The target was a dinitrogenase iron-molybdenum cofactor biosynthesis domain-containing protein from Thermotogota.

Target sequence: MKVLVTAEGDTAQASVCGRLARAPYFLIYDTQTEQWTSYANPYQQEHGMGSRFAQFAAQKGVQVVLGAAPGPNAKAALDTLGIKFALATGVTAQEALSQYLATHA

Starting minibinder sequence: SNFFKDKKAFEKFVSQFFDIVGKIYKKDPELAIIVANAFIEIYEKAKSAREFLEILLKAIEKYEEEYKNSPVLQYLYWLEEIIDDLLALL

Backbone model:
Amino acid sequence: MKVLVTAEGDTAQASVCGRLARAPYFLIYDTQTEQWTSYANPYQQEHGMGSRFAQFAAQKGVQVVLGAAPGPNAKAALDTLGIKFALATGVTAQEALSQYLATHA
Amino acid sequence: SNFFKDKKAFEKFVSQFFDIVGKIYKKDPELAIIVANAFIEIYEKAKSAREFLEILLKAIEKYEEEYKNSPVLQYLYWLEEIIDDLLALL
Repeated sequence: MKVLVTAEGDTAQASVCGRLARAPYFLIYDTQTEQWTSYANPYQQEHGMGSRFAQFAAQKGVQVVLGAAPGPNAKAALDTLGIKFALATGVTAQEALSQYLATHA
Repeated sequence: SNFFKDKKAFEKFVSQFFDIVGKIYKKDPELAIIVANAFIEIYEKAKSAREFLEILLKAIEKYEEEYKNSPVLQYLYWLEEIIDDLLALL
């Protein structure tokens, strides 16, 4: 399972960003390899970030997004693509992941 | 004065915009009024869809900075997102 966390930095110790699609970094954790991969947001300087974010997550095989509550277009796109969302604020990316996994066996 | 080619996309945008303004109103009525008036004034003065959205986006970004410690900040981010999404369709 691949989990995406929107973050302020490129390591799992970075804070979850208060922005979803406009976060500077997308951190993807693969539960099978137990490894993080970081991506600088390729669309940060572009328009249409809500739908582009959802397409990026789908293209990477992401099944769950952790972060700030999505706006209506990002929410609709995630729902259409079958990508789950869970709220994560005020924590690090590692803390968000750990909390999610502890409650979703 | 409807300079949008995709009328359905614009109507959806207006509906989303004012739904979010309603959420702001529940927490900060004065900001909600400011945002609603900005929408109307910019729409009336703009010469194109792109100009309307770009000026509106700048106004929302200004409010984000002013209200960065407010519970309404998330709603301002949602306004930015829907403006940005409509810009992508131009």

Nothing was measured experimentally; all structures and outcomes below are computed predictions.

## Round 1: Ile83Thr and Leu90Gln

Ile83Thr, in helix 4 of the binder, and Leu90Gln, at its C-terminus, replaced hydrophobic residues that had no stable contact with the target. The mutant was predicted to outbind the starting design and became the baseline. Neither new side chain engaged the target, but binder Asp85 came to rest against target Gly48, while binder Asp84 lost its main-chain hydrogen bond to that glycine. These shifts did not clearly explain the gain.

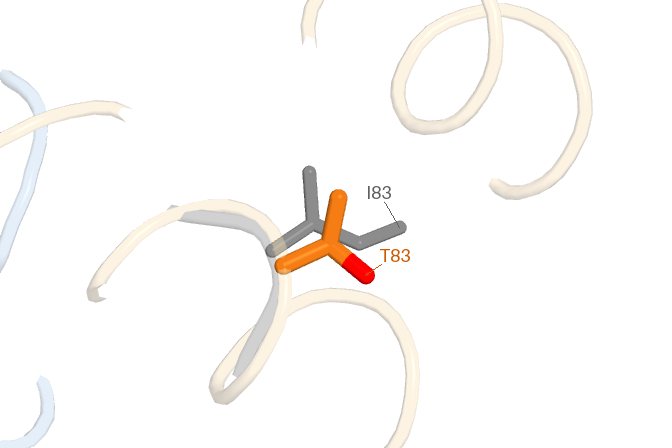
Ile83Thr, with the old side chain gray and the new one orange; target residues, blue in close-ups, are too distant to appear here. Dashes in these pictures mark polar contacts in a single prediction; a bond that most other predictions lack is treated as absent in the text.

## Round 2: Leu57Phe, Glu80Arg, Glu81Leu and Ala88Val

Leu57Phe in helix 3 was combined with Glu80Arg, Glu81Leu and Ala88Val in helix 4. Glu80 had formed salt bridges with target Arg19 and Arg22, and Glu81 a hydrogen bond to the backbone of target Gly71. Ala88 had rested on target His47, which Leu57 only grazed. With these mutations, predicted binding weakened sharply, and they were discarded. No reliable bound pose emerged. Placing an arginine opposite the target's arginines probably contributed, although that change was not isolated.

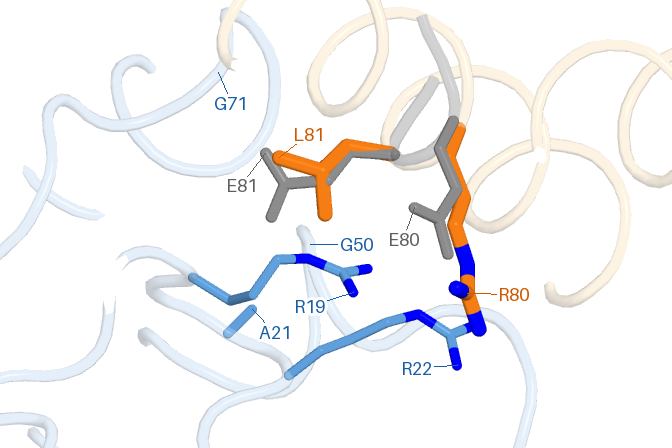
Glu81Leu and Glu80Arg, overlaid on the earlier pose, with target Arg19, Arg22 and Gly71.

## Round 3: Gln16Leu, Leu57Lys, Glu80Lys and Asp84Ala

Gln16Leu, in helix 1, replaced a residue that touched target Pro72 and hydrogen-bonded to target Asn73, and Leu57Lys one that grazed target His47. Glu80Lys and Asp84Ala removed acids paired with target Arg22; Glu80 had also bridged to target Arg19, and Asp84 had hydrogen-bonded to target His47 and Gly48. After these mutations, the binder was predicted to hold the target far more loosely than the baseline, which was retained. It could not be placed with confidence, plausibly because it no longer complemented the target's positive charge.

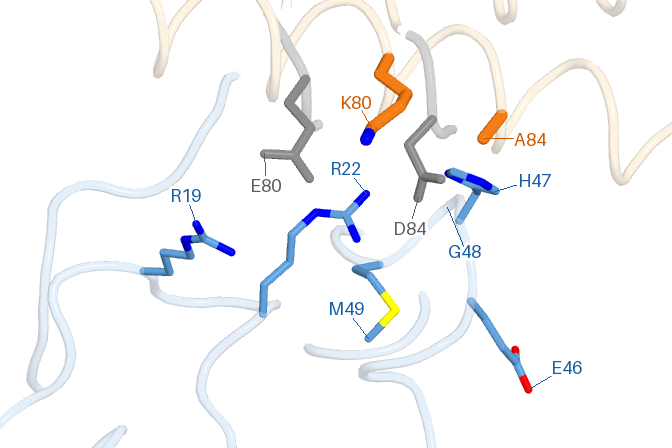
Asp84Ala and Glu80Lys with target Arg19, Arg22, His47 and Gly48.

## Round 4: Ile82Ala and Asp84Ser

Ile82Ala shortened a side chain that lay against target Pro72, and Asp84Ser replaced the acid linking target Arg22, His47 and Gly48. The predicted result was, in short, much worse, and the baseline stood. No dependable complex was obtained. Alanine offers a proline ring less nonpolar surface and serine cannot form a salt bridge, so either change could have been responsible.

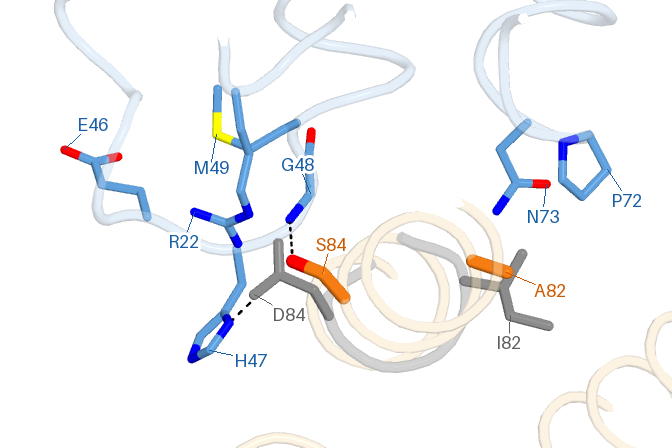
Asp84Ser and Ile82Ala with target Arg22, His47, Gly48 and Pro72.

## Round 5: Ile82Thr and Leu87Tyr

Ile82Thr and Leu87Tyr changed aliphatic residues in helix 4 that had packed against target Pro72 and His47, respectively. The prediction pointed to a probable large loss in affinity, and neither mutation was kept. The binding geometry was unresolved. Both changes brought hydroxyl groups into packing sites, and the added polarity or the bulk of tyrosine may have spoiled the fit.

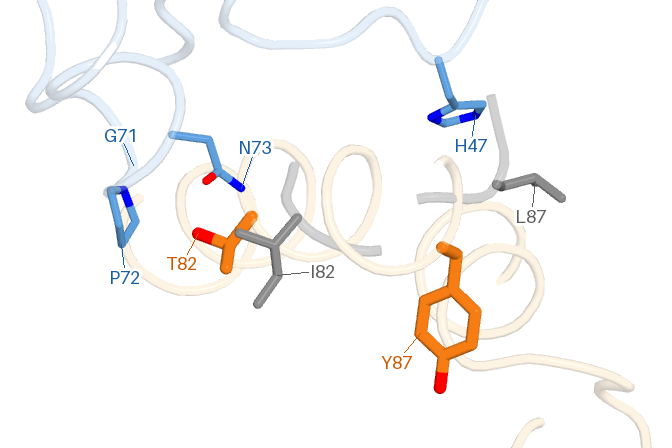
Ile82Thr and Leu87Tyr with target His47 and Pro72.

## Round 6: Tyr77Gln and Trp78Phe

Tyr77Gln replaced a ring that lay against target Arg19. Trp78Phe altered its neighbor, which had covered target Ala69 through Pro72 and hydrogen-bonded to the Ala69 backbone. On assessment, the mutant was predicted to fall far below the baseline and was dropped. It had no well-defined pose. Phenylalanine is smaller than tryptophan and lacks its NH donor, a plausible cost that could not be separated from the loss of the tyrosine.

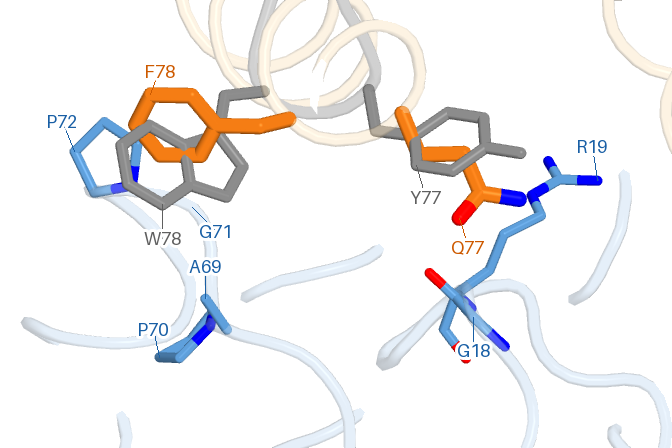
Trp78Phe and Tyr77Gln with target Arg19 and Ala69 through Pro72.

## Round 7: Trp78Phe and Asp85Asn

Trp78Phe, facing target Ala69 through Pro72, was paired with Asp85Asn. Asp85 had touched target Gly48 and hydrogen-bonded to target Asn73 and the Gly50 backbone. The binder with this pair was predicted to underperform the baseline by a wide margin and was set aside. Its position on the target was uncertain. A second loss involving Trp78Phe suggested that the indole mattered, although asparagine is also a weaker hydrogen-bond acceptor than aspartate.

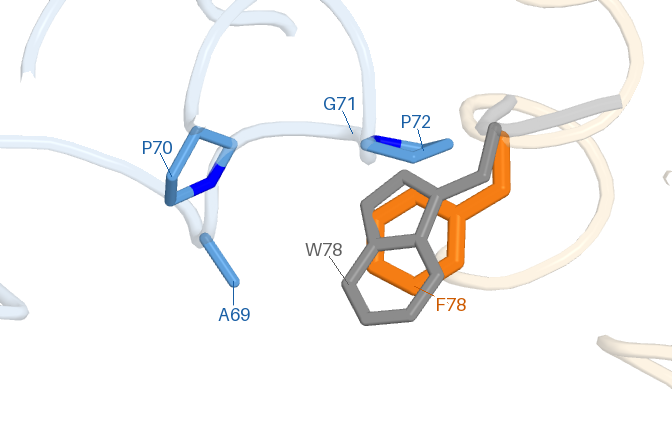
Trp78Phe with target Ala69, Pro70, Gly71 and Pro72.

## Round 8: Phe3His and Glu44Asn

Phe3His, in the binder's N-terminal loop, and Glu44Asn, in helix 2, changed residues without persistent target contacts. With these mutations, predicted binding improved, and both entered the baseline. The new residues also stayed clear of the target, and the interface contacts were unchanged, leaving the gain unexplained.

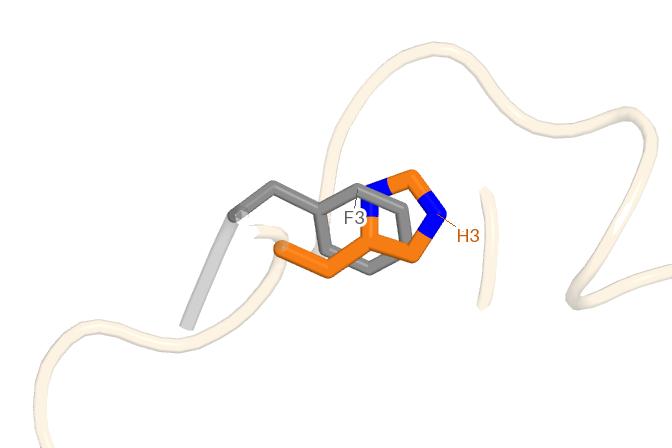
Phe3His, with no target residue near enough to be drawn.

## Round 9: Ile20Phe and Ile82Leu

Ile20Phe in helix 1 and Ile82Leu in helix 4 altered side chains that both rested on target Pro72. After the exchange, the modelled binder held the target far more loosely than the baseline, which remained in place. No trustworthy pose was found. Since both replacements were hydrophobic, size and branching around the proline probably mattered as well as nonpolar character.

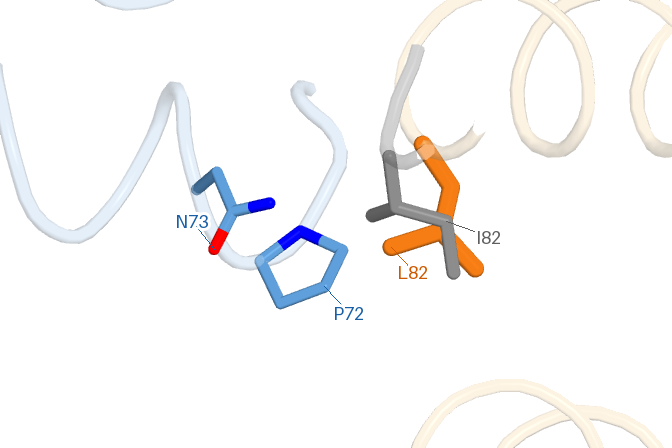
Ile82Leu with target Pro72 and Asn73.

## Round 10: Glu64Ala

Glu64Ala removed an acid in helix 3 that only brushed target Arg19. In a word, the predicted outcome was better, and the mutation was carried forward. Ala64 remained marginal to the interface, but binder Glu61 gained a salt bridge with target Arg22. Binder Asp84 and Asp85 gained packing against target Arg22 and Ser51, respectively, while binder Gln16 lost its contact with target Pro72. Removing a negative charge about one helical turn from Glu61 may have let the remaining acids settle more favorably.

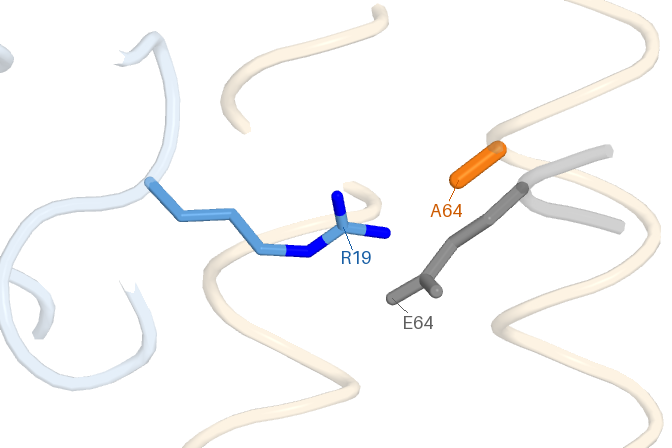
Glu64Ala with target Arg19.

## Round 11: Gln16Glu and Asp85Leu

Gln16Glu and Asp85Leu changed residues that hydrogen-bonded to target Asn73. Asp85 had also bonded to the backbone of target Gly50 and Ser51 and to the Ser51 side chain. The computed result indicated a probable steep drop in affinity, so the baseline was kept. No bound arrangement was well supported. A carboxylate suits the exposed NH groups at the start of a target helix, and leucine would probably have left them unsatisfied; the new charge at binder position 16 may also have contributed.

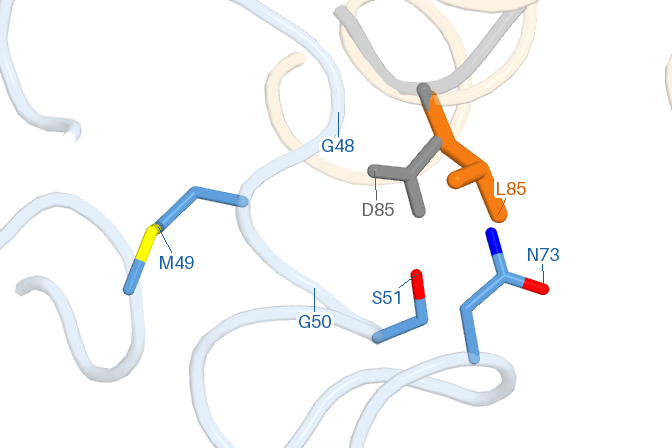
Asp85Leu with target Gly48, Gly50, Ser51 and Asn73.

## Round 12: Lys23Asp, Lys45Asn, Val72Thr and Leu79Ile

Lys23Asp in helix 1, Lys45Asn in helix 2, and Val72Thr and Leu79Ile in helix 4 all affected residues lacking sustained target contact. When assessed, the mutant was predicted to outperform the baseline and replaced it. None of the new residues joined the interface, and binder Glu81 and Asp85 lost packing against target Gly71 and Asn73, respectively. The contacts did not account for the gain, although a more negative binder may have suited the arginine-bearing site.

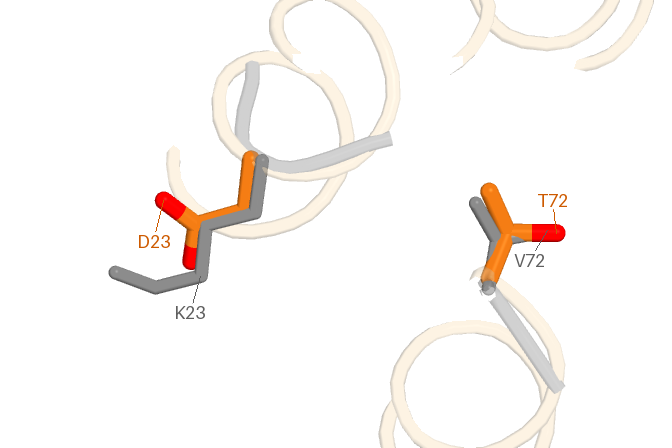
Lys23Asp and Val72Thr, with no target residue within drawing range.

## Round 13: Glu80Lys and Glu81Arg

Glu80Lys and Glu81Arg reversed adjacent charges in helix 4. Glu80 had paired with target Arg19 and Arg22, and Glu81 had lain against target Ala21 and Arg22. The binder with both reversals was predicted to bind much less well than the baseline and was not retained. It lacked a credible pose, most likely because the new positive charges repelled the target's arginines.

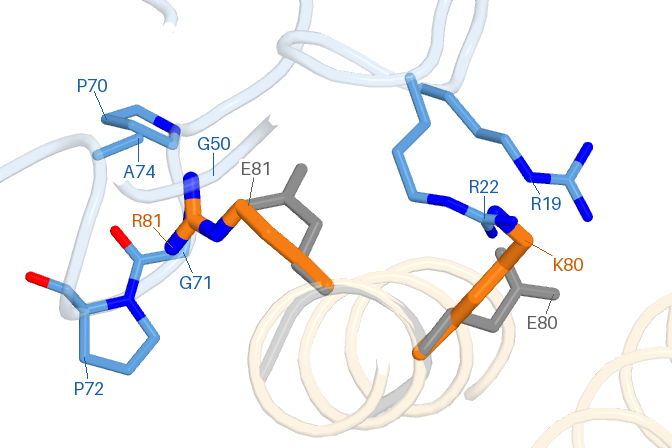
Glu81Arg and Glu80Lys, overlaid on the earlier pose, with target Arg19, Arg22 and Gly71.

## Round 14: Tyr77Leu and Glu81Gln

Tyr77Leu replaced the ring lying on target Gly18 and Arg19, and Glu81Gln neutralized the acid beside target Ala21 and Arg22. With this pair, computed binding weakened greatly, and the baseline was unchanged. Leu77 still touched target Arg19 but not Gly18, and Gln81 shifted to target Gly50. Binder Glu80 gained packing against target Arg22, but binder Trp78 lost packing against target Ala69, and binder Asp84 lost backbone hydrogen bonds involving target Gly48 and Met49. Losing the ring, the charge or both may have altered how helix 4 was seated.

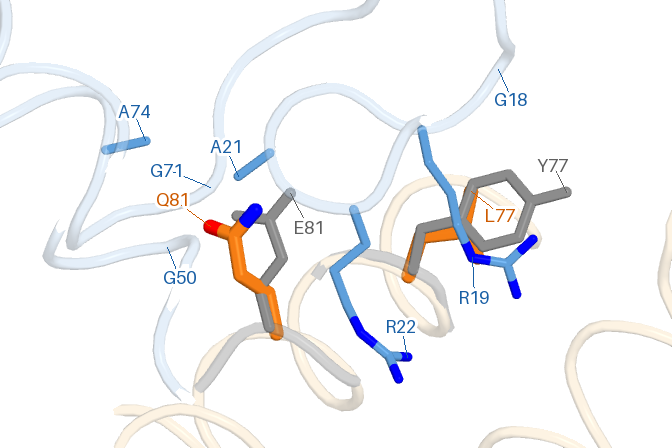
Glu81Gln and Tyr77Leu with target Gly18, Arg19, Ala21, Arg22 and Gly50.

## Round 15: Lys12Trp, Leu57Ser, Glu61Arg and Leu87Lys

Lys12Trp and Leu57Ser changed residues that skimmed target Asn73 and Arg22, respectively. Glu61Arg replaced a salt-bridge partner of target Arg22, and Leu87Lys a residue resting on target His47. After these mutations, the binder was expected to grip the target far less tightly than the baseline, and none was adopted. No pose could be assigned reliably. Repulsion from target Arg22 was a plausible cause, as was the loss of either leucine's packing.

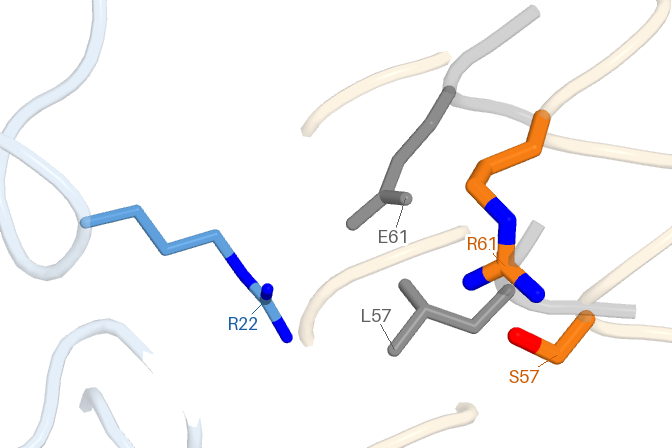
Glu61Arg and Leu57Ser with target Arg22.

## Round 16: Glu61Arg and Ala64Glu

Glu61Arg changed the helix 3 acid paired with target Arg22, and Ala64Glu restored the original residue where alanine had brushed target Arg19. Put briefly, predicted binding was far worse, and both were rejected. Arg61 sat close to the like-charged target Arg22, while Glu64 remained peripheral. Target Arg22 lost its salt bridge with binder Glu80 and its packing with binder Asp84. Binder Tyr77 left target Gly18, although binder Trp78 gained contact with target Pro72. Repulsion probably added to the cost of undoing round 10.

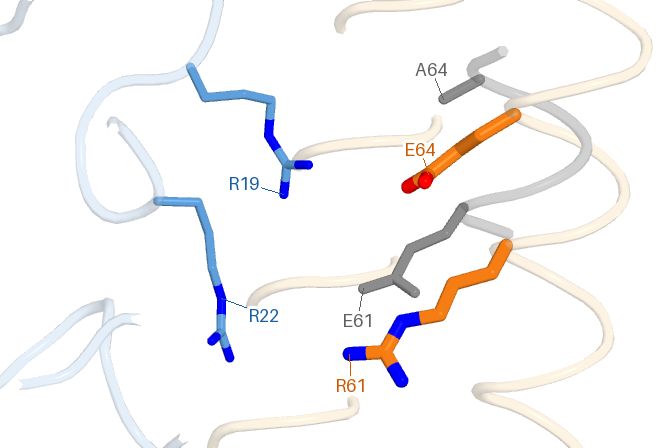
Glu61Arg and Ala64Glu with target Arg19 and Arg22.

## Round 17: Lys12Ser, Tyr77Lys, Asp85Tyr and Ala88Thr

Lys12Ser changed a residue that skimmed target Asn73, Tyr77Lys the ring on target Gly18 and Arg19, and Ala88Thr a contact with target His47. Asp85Tyr replaced the acid bonded to target Gly50, Ser51 and Asn73. The prediction suggested a major loss in affinity, and the baseline was retained. The complex was poorly defined. Lysine may have been repelled by target Arg19, and tyrosine was probably too large for the aspartate's site.

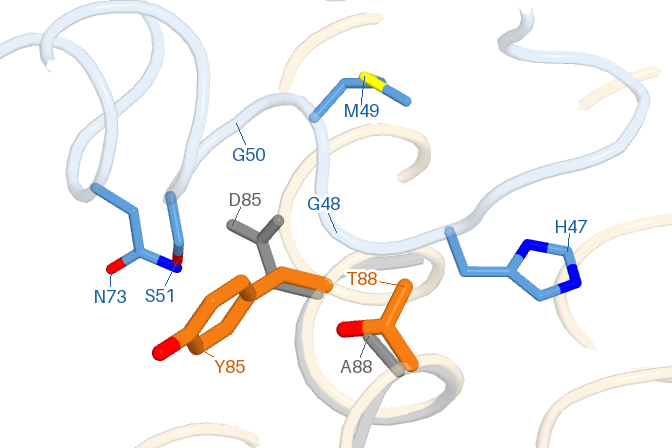
Asp85Tyr and Ala88Thr, overlaid on the earlier pose, with target His47, Gly50, Ser51 and Asn73.

## Final design and interface preferences

The best design was the baseline set in round 12, predicted to bind far better than the start and with a confidently modelled interface. It carried Phe3His, Lys23Asp, Glu44Asn, Lys45Asn, Glu64Ala, Val72Thr, Leu79Ile, Ile83Thr and Leu90Gln.

Final sequence: SNHFKDKKAFEKFVSQFFDIVGDIYKKDPELAIIVANAFIEIYNNAKSAREFLEILLKAIEKYAEEYKNSPTLQYLYWIEEITDDLLALQ

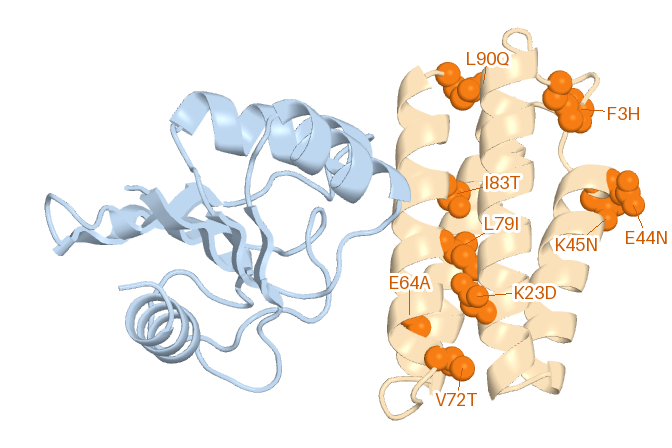
The final complex, with the target pale blue, the binder pale orange and side chains that differ from the start as orange spheres.

Every predicted gain came from positions with little or no target contact. Every loss involved multiple mutations, at least one at an established contact, so the needs of individual positions are inferred.

The predictions favor an interface carried by binder helix 4, with acids facing the target's arginines: Glu80 bridging target Arg19 and Arg22, supported by Glu81 and by Glu61 from helix 3. They also favor short carboxylates near the target backbone, with binder Asp84 at target His47 through Met49 and binder Asp85 at target Gly50, Ser51 and Asn73. Binder Gln16 adds a neutral amide for that asparagine.

For packing, the predictions favor binder Tyr77 over target Gly18 and Arg19, binder Trp78 along target Ala69 through Gly71, binder Ile82 against target Pro72, and binder Leu87 and Ala88 against target His47. They disfavor positive charge at binder positions 61, 77, 80 and 81, removal of either interface aspartate, and even conservative changes of shape opposite target Ala69 through Pro72.